Design review of a minibinder against a Kingella denitrificans lipoprotein

This site on a lipoprotein from Kingella denitrificans posed a problem of mixed chemistry. Its mostly helical surface interleaved hydrophobic side chains with acids, arginines and glutamines, so a binder had to cover the greasy patches without stranding the polar groups between them. All structures and outcomes here were computed, with each modelled complex judged at its interface, and none was measured.

Target sequence: MKKIHLSAIIAALVLSACSAPNPASGVSGGRSGYTLAQQHWSDVTKIRAEARRIGAKVRDGQMTKVQAAQHLNRFRLRTSGSNIVDDSVYEIYLQAMVDSQRGTITAAQSKAMIEHALRGWQQRWPHLNNKPNNPAFTNWLLEFMGMQPLQ

Starting binder, 67 residues with two helices after a long N-terminal loop: MKYYFDFENFDFENFDFENFDFDYEEYREALQRLLSLPLSEEAFIEYFQQIQAKYGPAHYAYLLNLQ

Predicted structure:
């Protein structure tokens, strides 16, 4: 239960009370004409709070990783809507949760899957045409992983 | 069936992206439909793994090749 569950992506995500260390930098710099939605960081804050709430339920055995992922999908869609970036990241997140819960991948593999997808979006973001203005799920997950946000 | 995609060992330099037949919207619609169904957890996981088997490696390759 201890470190293996805590180091698993789902356990880390659901146990991630406020351990995301990197502050959001805002939307400035080199991004001519691009601006994050006015509500973006408020939406990230809402997603963080809900992830902590359902994370406590997973740790307490009241909810499985997959059930938590399903709930988080409904919550993120109601909170910040759909876009290509968040939808793609969520799909990898869900894959990691299902595979981790079934024991077909290790906690380290789950984390690596998610980190790899996030790094890919960090690399694509500066050159992405038609950037969505509210990638709130992705920016929440980036901060949870200690990675720089899309901005 | 195990649907783990080993992206760390996948040979992206030799993957034929020009003949890669991936319909992202079909994948997204299938997943969204699955997520909306009132399924038991076991049934959800089973159907999700079928979607992963059909689209998983292709979806990952698509994400890595976005421009």
């Amino acid at each position: 239960m201890k470190k293996i569950h805590l180091s698993a992506i789902i356990a880390a995500l659901v146990l991630s009370a406020c351990s995301a260390p990197n502050p959001a930098s805002g939307v400035s710099g080199g991004r001519s004409g691009y601006t994050l939605a006015q509500q973006h960081w408020s939406d990230v804050t809402k997603i963080r709070a809900e992830a902590r709430r359902i994370g406590a339920k997973v740790r307490d055995g009241q909810m499985t990783k997959v059930q938590a992922a399903q709930h988080l999908n409904r919550f993120r869609l109601r909170t910040s809507g759909s876009n290509i970036v968040d939808d793609s990241v969520y799909e990898i997140y869900l894959q990691a949760m299902v595979d981790s819960q079934r024991g077909t991948i290790t906690a380290a593999q789950s984390k690596a899957m998610i980190e790899h997808a996030l790094r890919g979006w960090q690399q694509r973001w500066p050159h992405l045409n038609n950037k969505p203005n509210n990638p709130a799920f992705t920016n929440w997950l980036l901060e949870f992983m200690g990675m720089q946000p899309l901005q | 069936m195990k649907y783990y995609f080993d992206f760390e060992n996948f040979d992206f330099e030799n993957f034929d992206f020009e003949n890669f037949d991936f319909d992202y919207e079909e994948y997204r619609e299938a997943l969204q439909r699955l997520l909306s169904l009132p399924l038991s957890e076991e049934a959800f996981i089973e159907y999700f793994q079928q979607i992963q088997a059909k689209y998983g490696p292709a979806h990952y390759a698509y994400l890595l090749n976005l421009q």

Variant 1. All told, the Q52R variant was predicted to bind the target more strongly. In the binder's second helix, Q52 had rested against target Q95. Arginine kept that contact and added a salt bridge to target D99, which probably outweighed the packing lost elsewhere. This became the current lead.

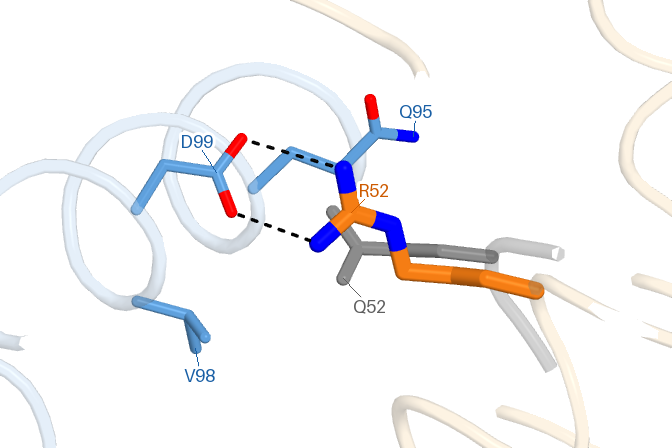
Q52R is shown near Q95, V98 and D99, with the old side chain gray, the new one orange and the target's residues blue. Throughout, dashed lines are the polar contacts of just the one model drawn; the description keeps to bonds found in a majority of the models.

Variant 2. R28E and R52W in the binder were expected to lower affinity sharply. No reliable bound arrangement emerged, and both were dropped. The lead's R28, in the first helix, had formed a salt bridge with target D87, as R52 had with target D99. Removing both positive charges, and putting an acid near D87, was a plausible cause.

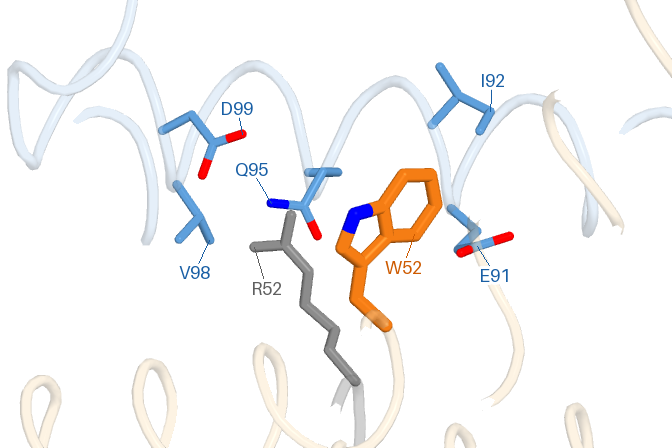
R52W is shown with target E91, I92, Q95, V98 and D99.

Variant 3. The Y4W and Q67M variant kept about the same predicted affinity. Binder Y4, in the N-terminal loop, had held no consistent contact, whereas tryptophan lay against target D99 and I105. The binder's last residue only grazed target R124, as glutamine or methionine. The added contact brought no evident benefit, and the lead stayed.

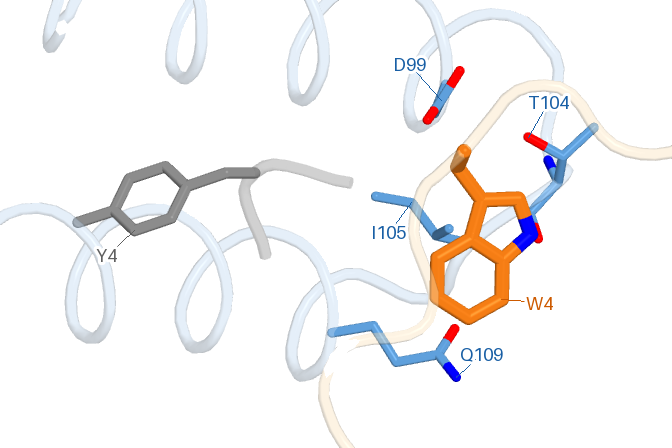
Y4W is shown with target D99, T104, I105 and Q109, the old binder laid onto the new pose.

Variant 4. Introduced together, E41Y and F44V were a major setback for predicted binding. The complex could not be modelled with confidence. In the lead's second helix, E41 had hydrogen-bonded to target T64 and Q101, while F44 covered target V66, Q70 and L94. Tyrosine lacked the carboxylate and valine the ring's reach, so either could have been responsible.

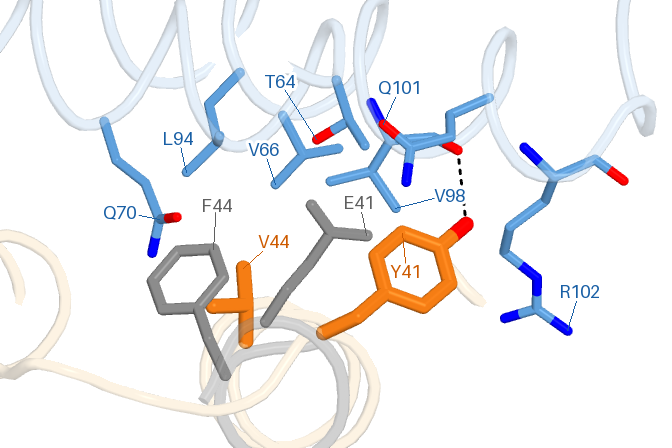
E41Y and F44V are shown with target T64, V66, Q70, L94 and Q101.

Variant 5. The Y24K and F44Y variant was predicted to bind far more weakly. Again the binder found no dependable placement. Its Y24, in the first helix, had packed against target I84 and hydrogen-bonded to target E91. Lysine gave up that aromatic surface, while tyrosine at 44 brought a hydroxyl to a partly hydrophobic patch, and their effects could not be separated.

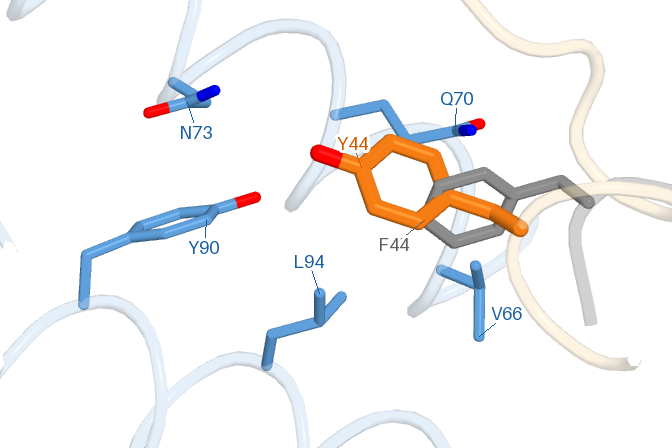
F44Y is shown with target V66, Q70, N73, Y90 and L94.

Variant 6. Y27F and R52Y were expected to lower affinity. Binder Y27, in the first helix, had only brushed target E91 and Q95, and phenylalanine settled against E91. Tyrosine at 52 still met target Q95 but lost the salt bridge to D99. That loss may have contributed, along with lost packing on target Y90 and V66. Neither replacement was kept.

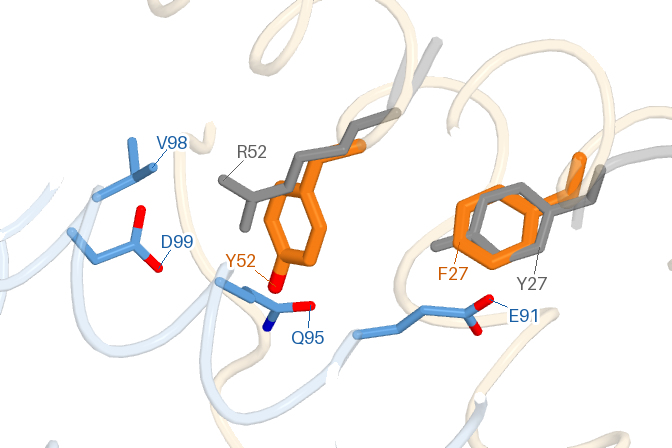
R52Y and Y27F are shown with target E91, Q95, V98 and D99.

Variant 7. The L35A and L66D variant gained a great deal of predicted affinity. In the binder's first helix, L35 had leaned on target Y90, while alanine scarcely reached target N73. Near the C-terminus, aspartate traded L66's packing and backbone hydrogen bond with target R124 for contact with target Q123. Binder Y24 and R28 gained hydrogen bonds to target S88 and S82, respectively, though these changes hardly explained so large a gain. Both replacements entered the current lead.

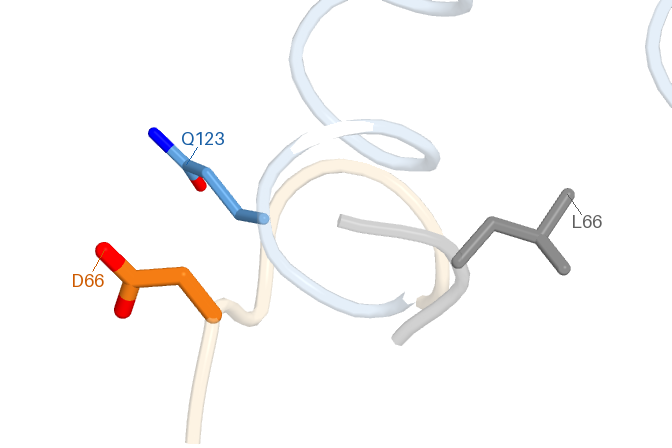
L66D is shown with target Q123, the old binder laid onto the new pose.

Variant 8. Together, Y3F, L31W and L63I were an improvement for predicted binding. Binder L31, in the first helix, had touched only target E91. Tryptophan spread across target D87, Y90, E91 and L94 and made a backbone hydrogen bond to N73, its broad ring apparently suiting this mixed surface. Binder F3 skimmed target M113, where tyrosine had made no lasting contact, and position 63 left target I92, A117 and W121 for R124. The binder shifted, bringing its F22 onto target I84. All three were carried forward, with no way to divide the credit.

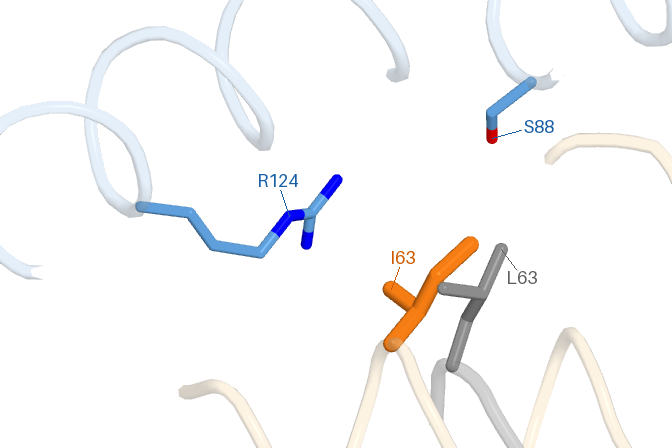
L63I is shown with target S88 and R124, the old binder laid onto the new pose.

Variant 9. Overall, the Y4E, Y27E and R52V variant was predicted to bind much more weakly. It yielded no trustworthy complex. In the shifted lead, Y4 had lain on target I92, Y27 had hydrogen-bonded to target E91 and the backbone of D87, and R52 had rested on target Q95. Adding two acids and removing an arginine probably suited this acidic stretch poorly.

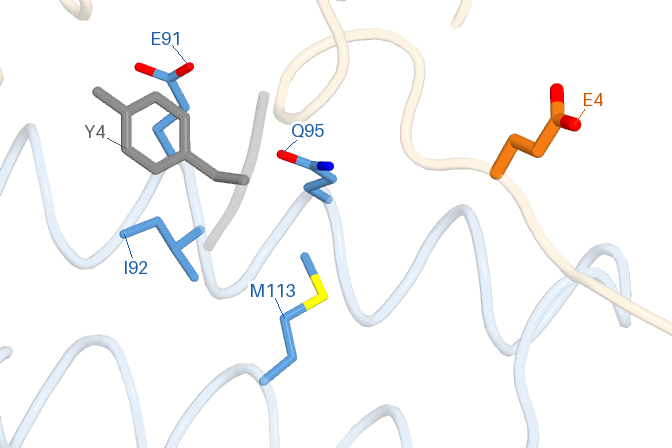
Y4E is shown with target E91, I92, Q95 and M113, the variant laid onto the earlier design's pose.

Variant 10. F44Q and I63A were expected to reduce affinity greatly. Glutamine at binder position 44 hydrogen-bonded to target Q70 but gave up target V66 and L94. Alanine at 63 met target I84 and W121 in place of R124, and binder W31 also lost L94. Uncovering that hydrophobic patch was a likely cost, though neither replacement was tested alone.

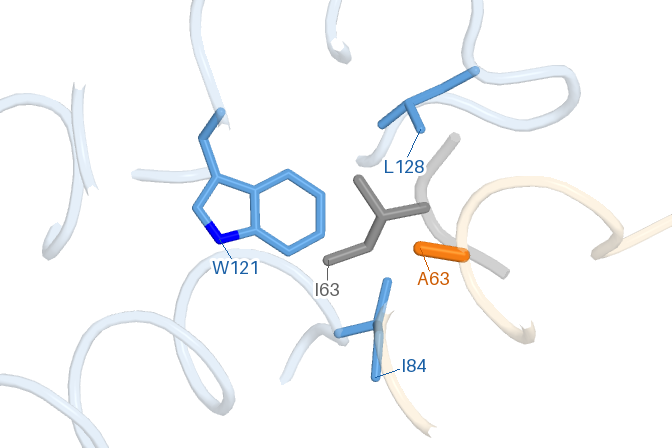
I63A is shown with target I84, W121 and L128, the old binder laid onto the new pose.

Variant 11. The I63L and D66L variant gained predicted affinity. Both binder positions had been touching only target R124. The restored leucines kept that contact and added target W121, with L66 also reaching L128, while binder Y62 met target I84. Hydrophobic side chains seemed to suit this patch in the new pose, so the earlier gain had perhaps owed little to the aspartate. This became the current lead.

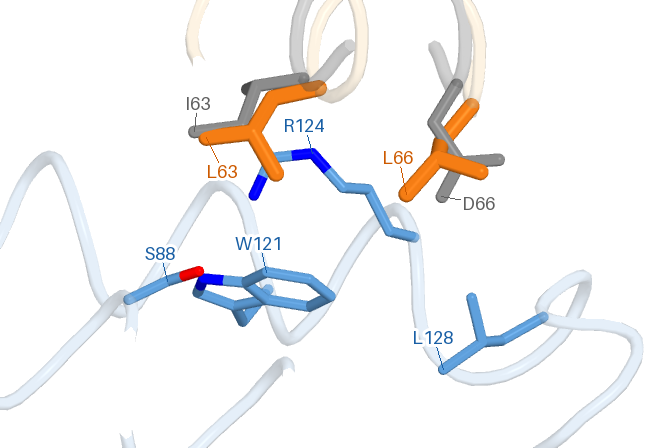
I63L and D66L are shown with target S88, W121, R124 and L128.

Variant 12. Introduced into this binder, Y4F and L39P were a severe setback for predicted binding. No convincing complex was obtained. Binder Y4 had packed on target I92, and L39, in the loop between the helices, had made a backbone hydrogen bond to target Q70. Proline lacks an amide hydrogen and restricts the backbone, so it may have disrupted that loop.

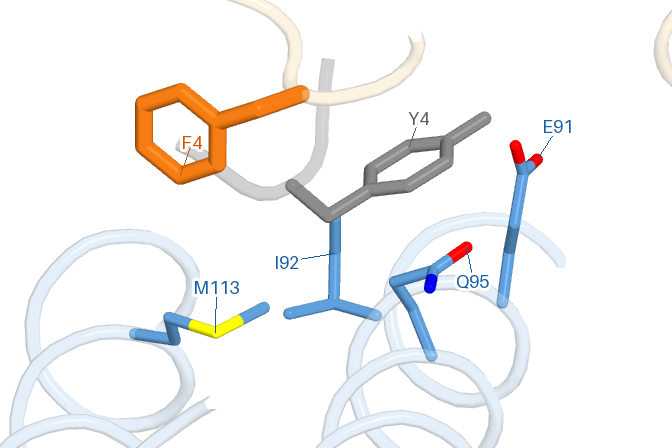
Y4F is shown with target E91, I92, Q95 and M113, the variant laid onto the earlier design's pose.

Variant 13. Taken as a whole, the Y4F, W31L and P38D variant was predicted to bind far more weakly. Leucine at binder position 31 held none of tryptophan's contacts with target D87, Y90, E91 and L94. Binder F4 slipped from target I92 to the fringe of H116, and loop position 38 had no stable contact before or after. Binder F22 and Y27 also lost contacts, suggesting a wider loosening.

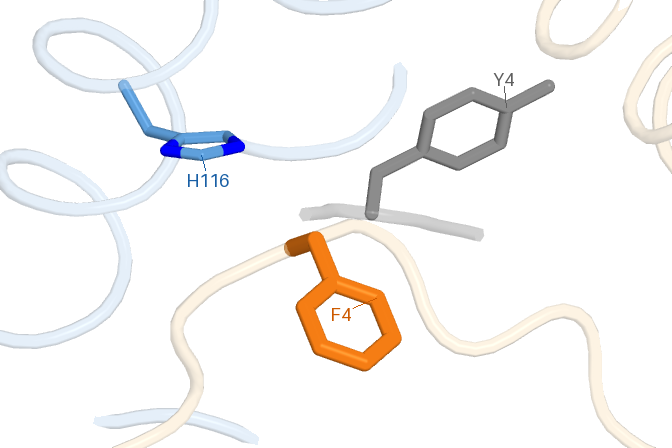
Y4F is shown with target H116, the old binder laid onto the new pose.

Variant 14. W31L alone was expected to lower affinity steeply. Leucine retained only target E91, while binder F22 lost target I84 and binder Y24 lost target N83. A renewed salt bridge from binder R52 to target D99 did not compensate. This isolated the value of the tryptophan, whose ring probably also steadied the neighbouring contacts, and it stayed in the lead.

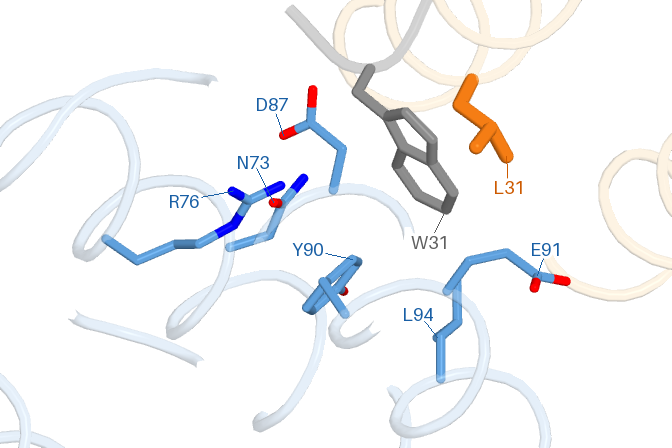
W31L is shown with target N73, R76, D87, Y90, E91 and L94.

Variant 15. The Y27L, E41Y and F44L variant lost much of its predicted affinity. Leucine at 27 gave up the binder's hydrogen bonds to target D87 and E91. Tyrosine at 41 exchanged those to target T64 and Q101 for one to the backbone of R102. Leucine at 44 kept target L94 and reached V98 but left V66 and Q70. The binder moved, and its new packing around target M113 apparently fell short of the losses.

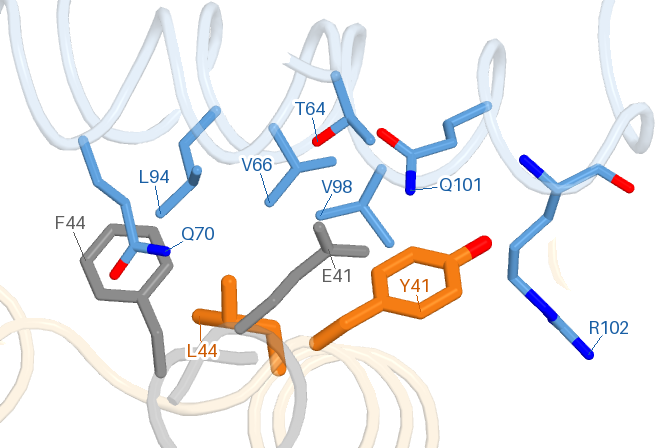
E41Y and F44L are shown with target T64, V66, Q70, L94, V98, Q101 and R102.

Variant 16. Combined, Y4F, F12S and P38D were an improvement for predicted binding. Binder F4 lay on target I92 as tyrosine had, loop position 12 made no persistent contact either way, and D38 just reached target R74. A weak charge attraction was possible, but the contacts did not explain the gain. It did suggest that L39P and W31L had driven the losses in variants 12 and 13. All three joined the current lead.

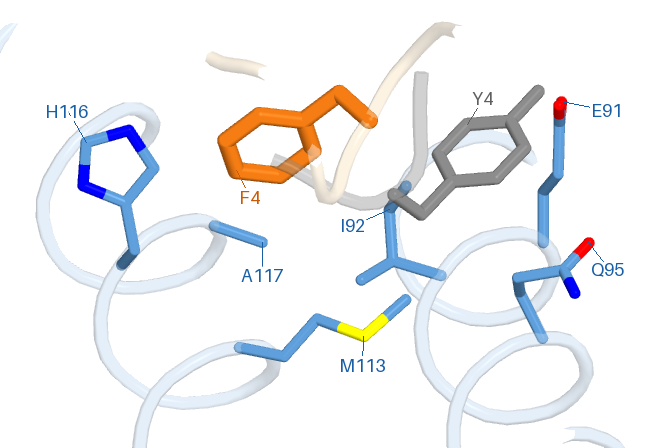
Y4F is shown with target E91, I92, Q95, M113, H116 and A117.

Variant 17. With F3N, the binder was predicted to bind essentially no differently. Asparagine lost the phenylalanine's packing on target M113, while binder M1 picked up target A112. This end of the loop seemed tolerant of change, and the lead kept F3.

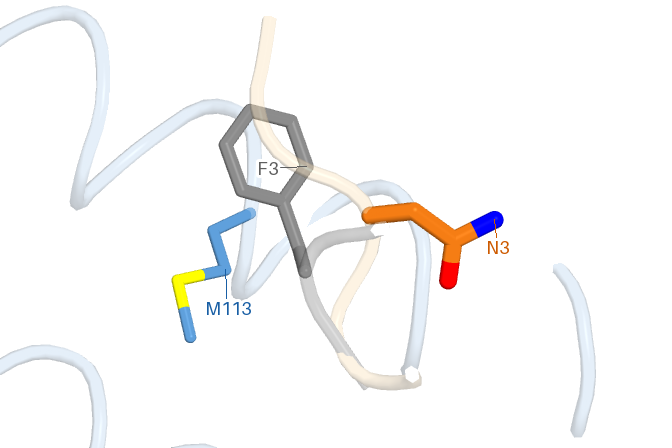
F3N is shown with target M113.

Variant 18. L39R, F48M and R52S were expected to weaken binding substantially. Binder F48, in the second helix, had spanned target E91, L94, Q95 and V98, of which methionine kept only L94. Arginine at 39 lost the backbone hydrogen bond to target Q70, and serine at 52 left target Q95 to hydrogen-bond with E91. Thinner coverage of that target helix was a plausible cause, and none was kept.

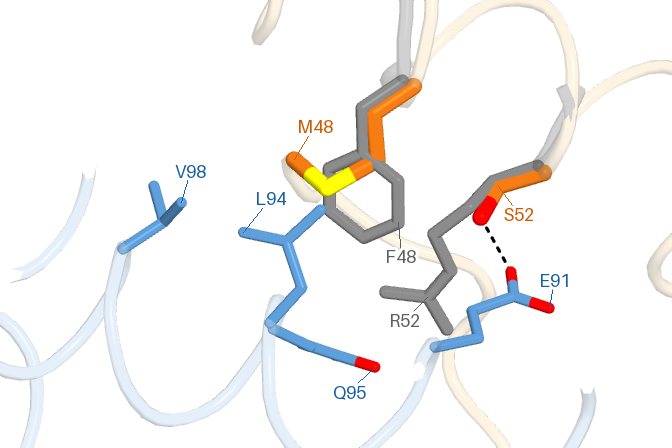
F48M and R52S are shown with target E91, L94, Q95 and V98.

The best design was variant 16, which was predicted to bind far more strongly than the start and had a confidently modelled interface. It carried Y3F, Y4F, F12S, L31W, L35A, P38D and Q52R.

Final binder: MKFFFDFENFDSENFDFENFDFDYEEYREAWQRLASLDLSEEAFIEYFQQIRAKYGPAHYAYLLNLQ

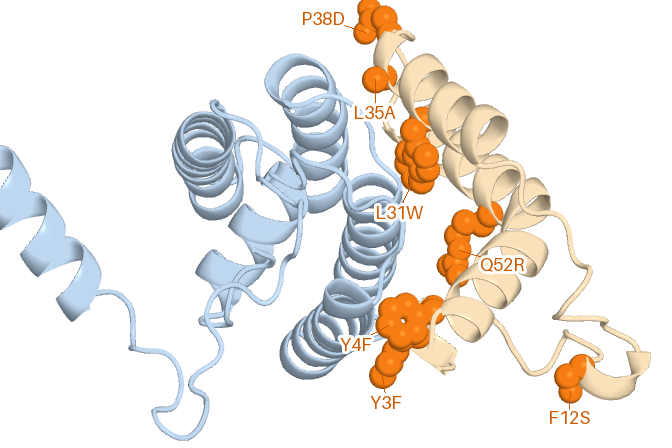
The whole final complex is shown with the target pale blue, the binder pale orange and the side chains that differ from the start as orange spheres.

For this target, the predictions favored an aromatic core with polar contacts around it. The firmest evidence was for tryptophan at binder position 31, across target D87, Y90, E91 and L94, and for arginine over glutamine at 52, beside target Q95, although its salt bridge to D99 did not persist. Grouped replacements supported phenylalanines at binder positions 44 and 48 over target V66, L94 and V98, and leucines at 63 and 66 against target W121 and R124. They also supported keeping the binder's hydrogen-bonding Y24 and Y27 near target N83, D87 and E91, and its E41 beside target T64 and Q101. The predictions disfavored smaller or more polar side chains in the aromatic core, added acids facing target D87 and E91, and proline at binder position 39, where the backbone met target Q70.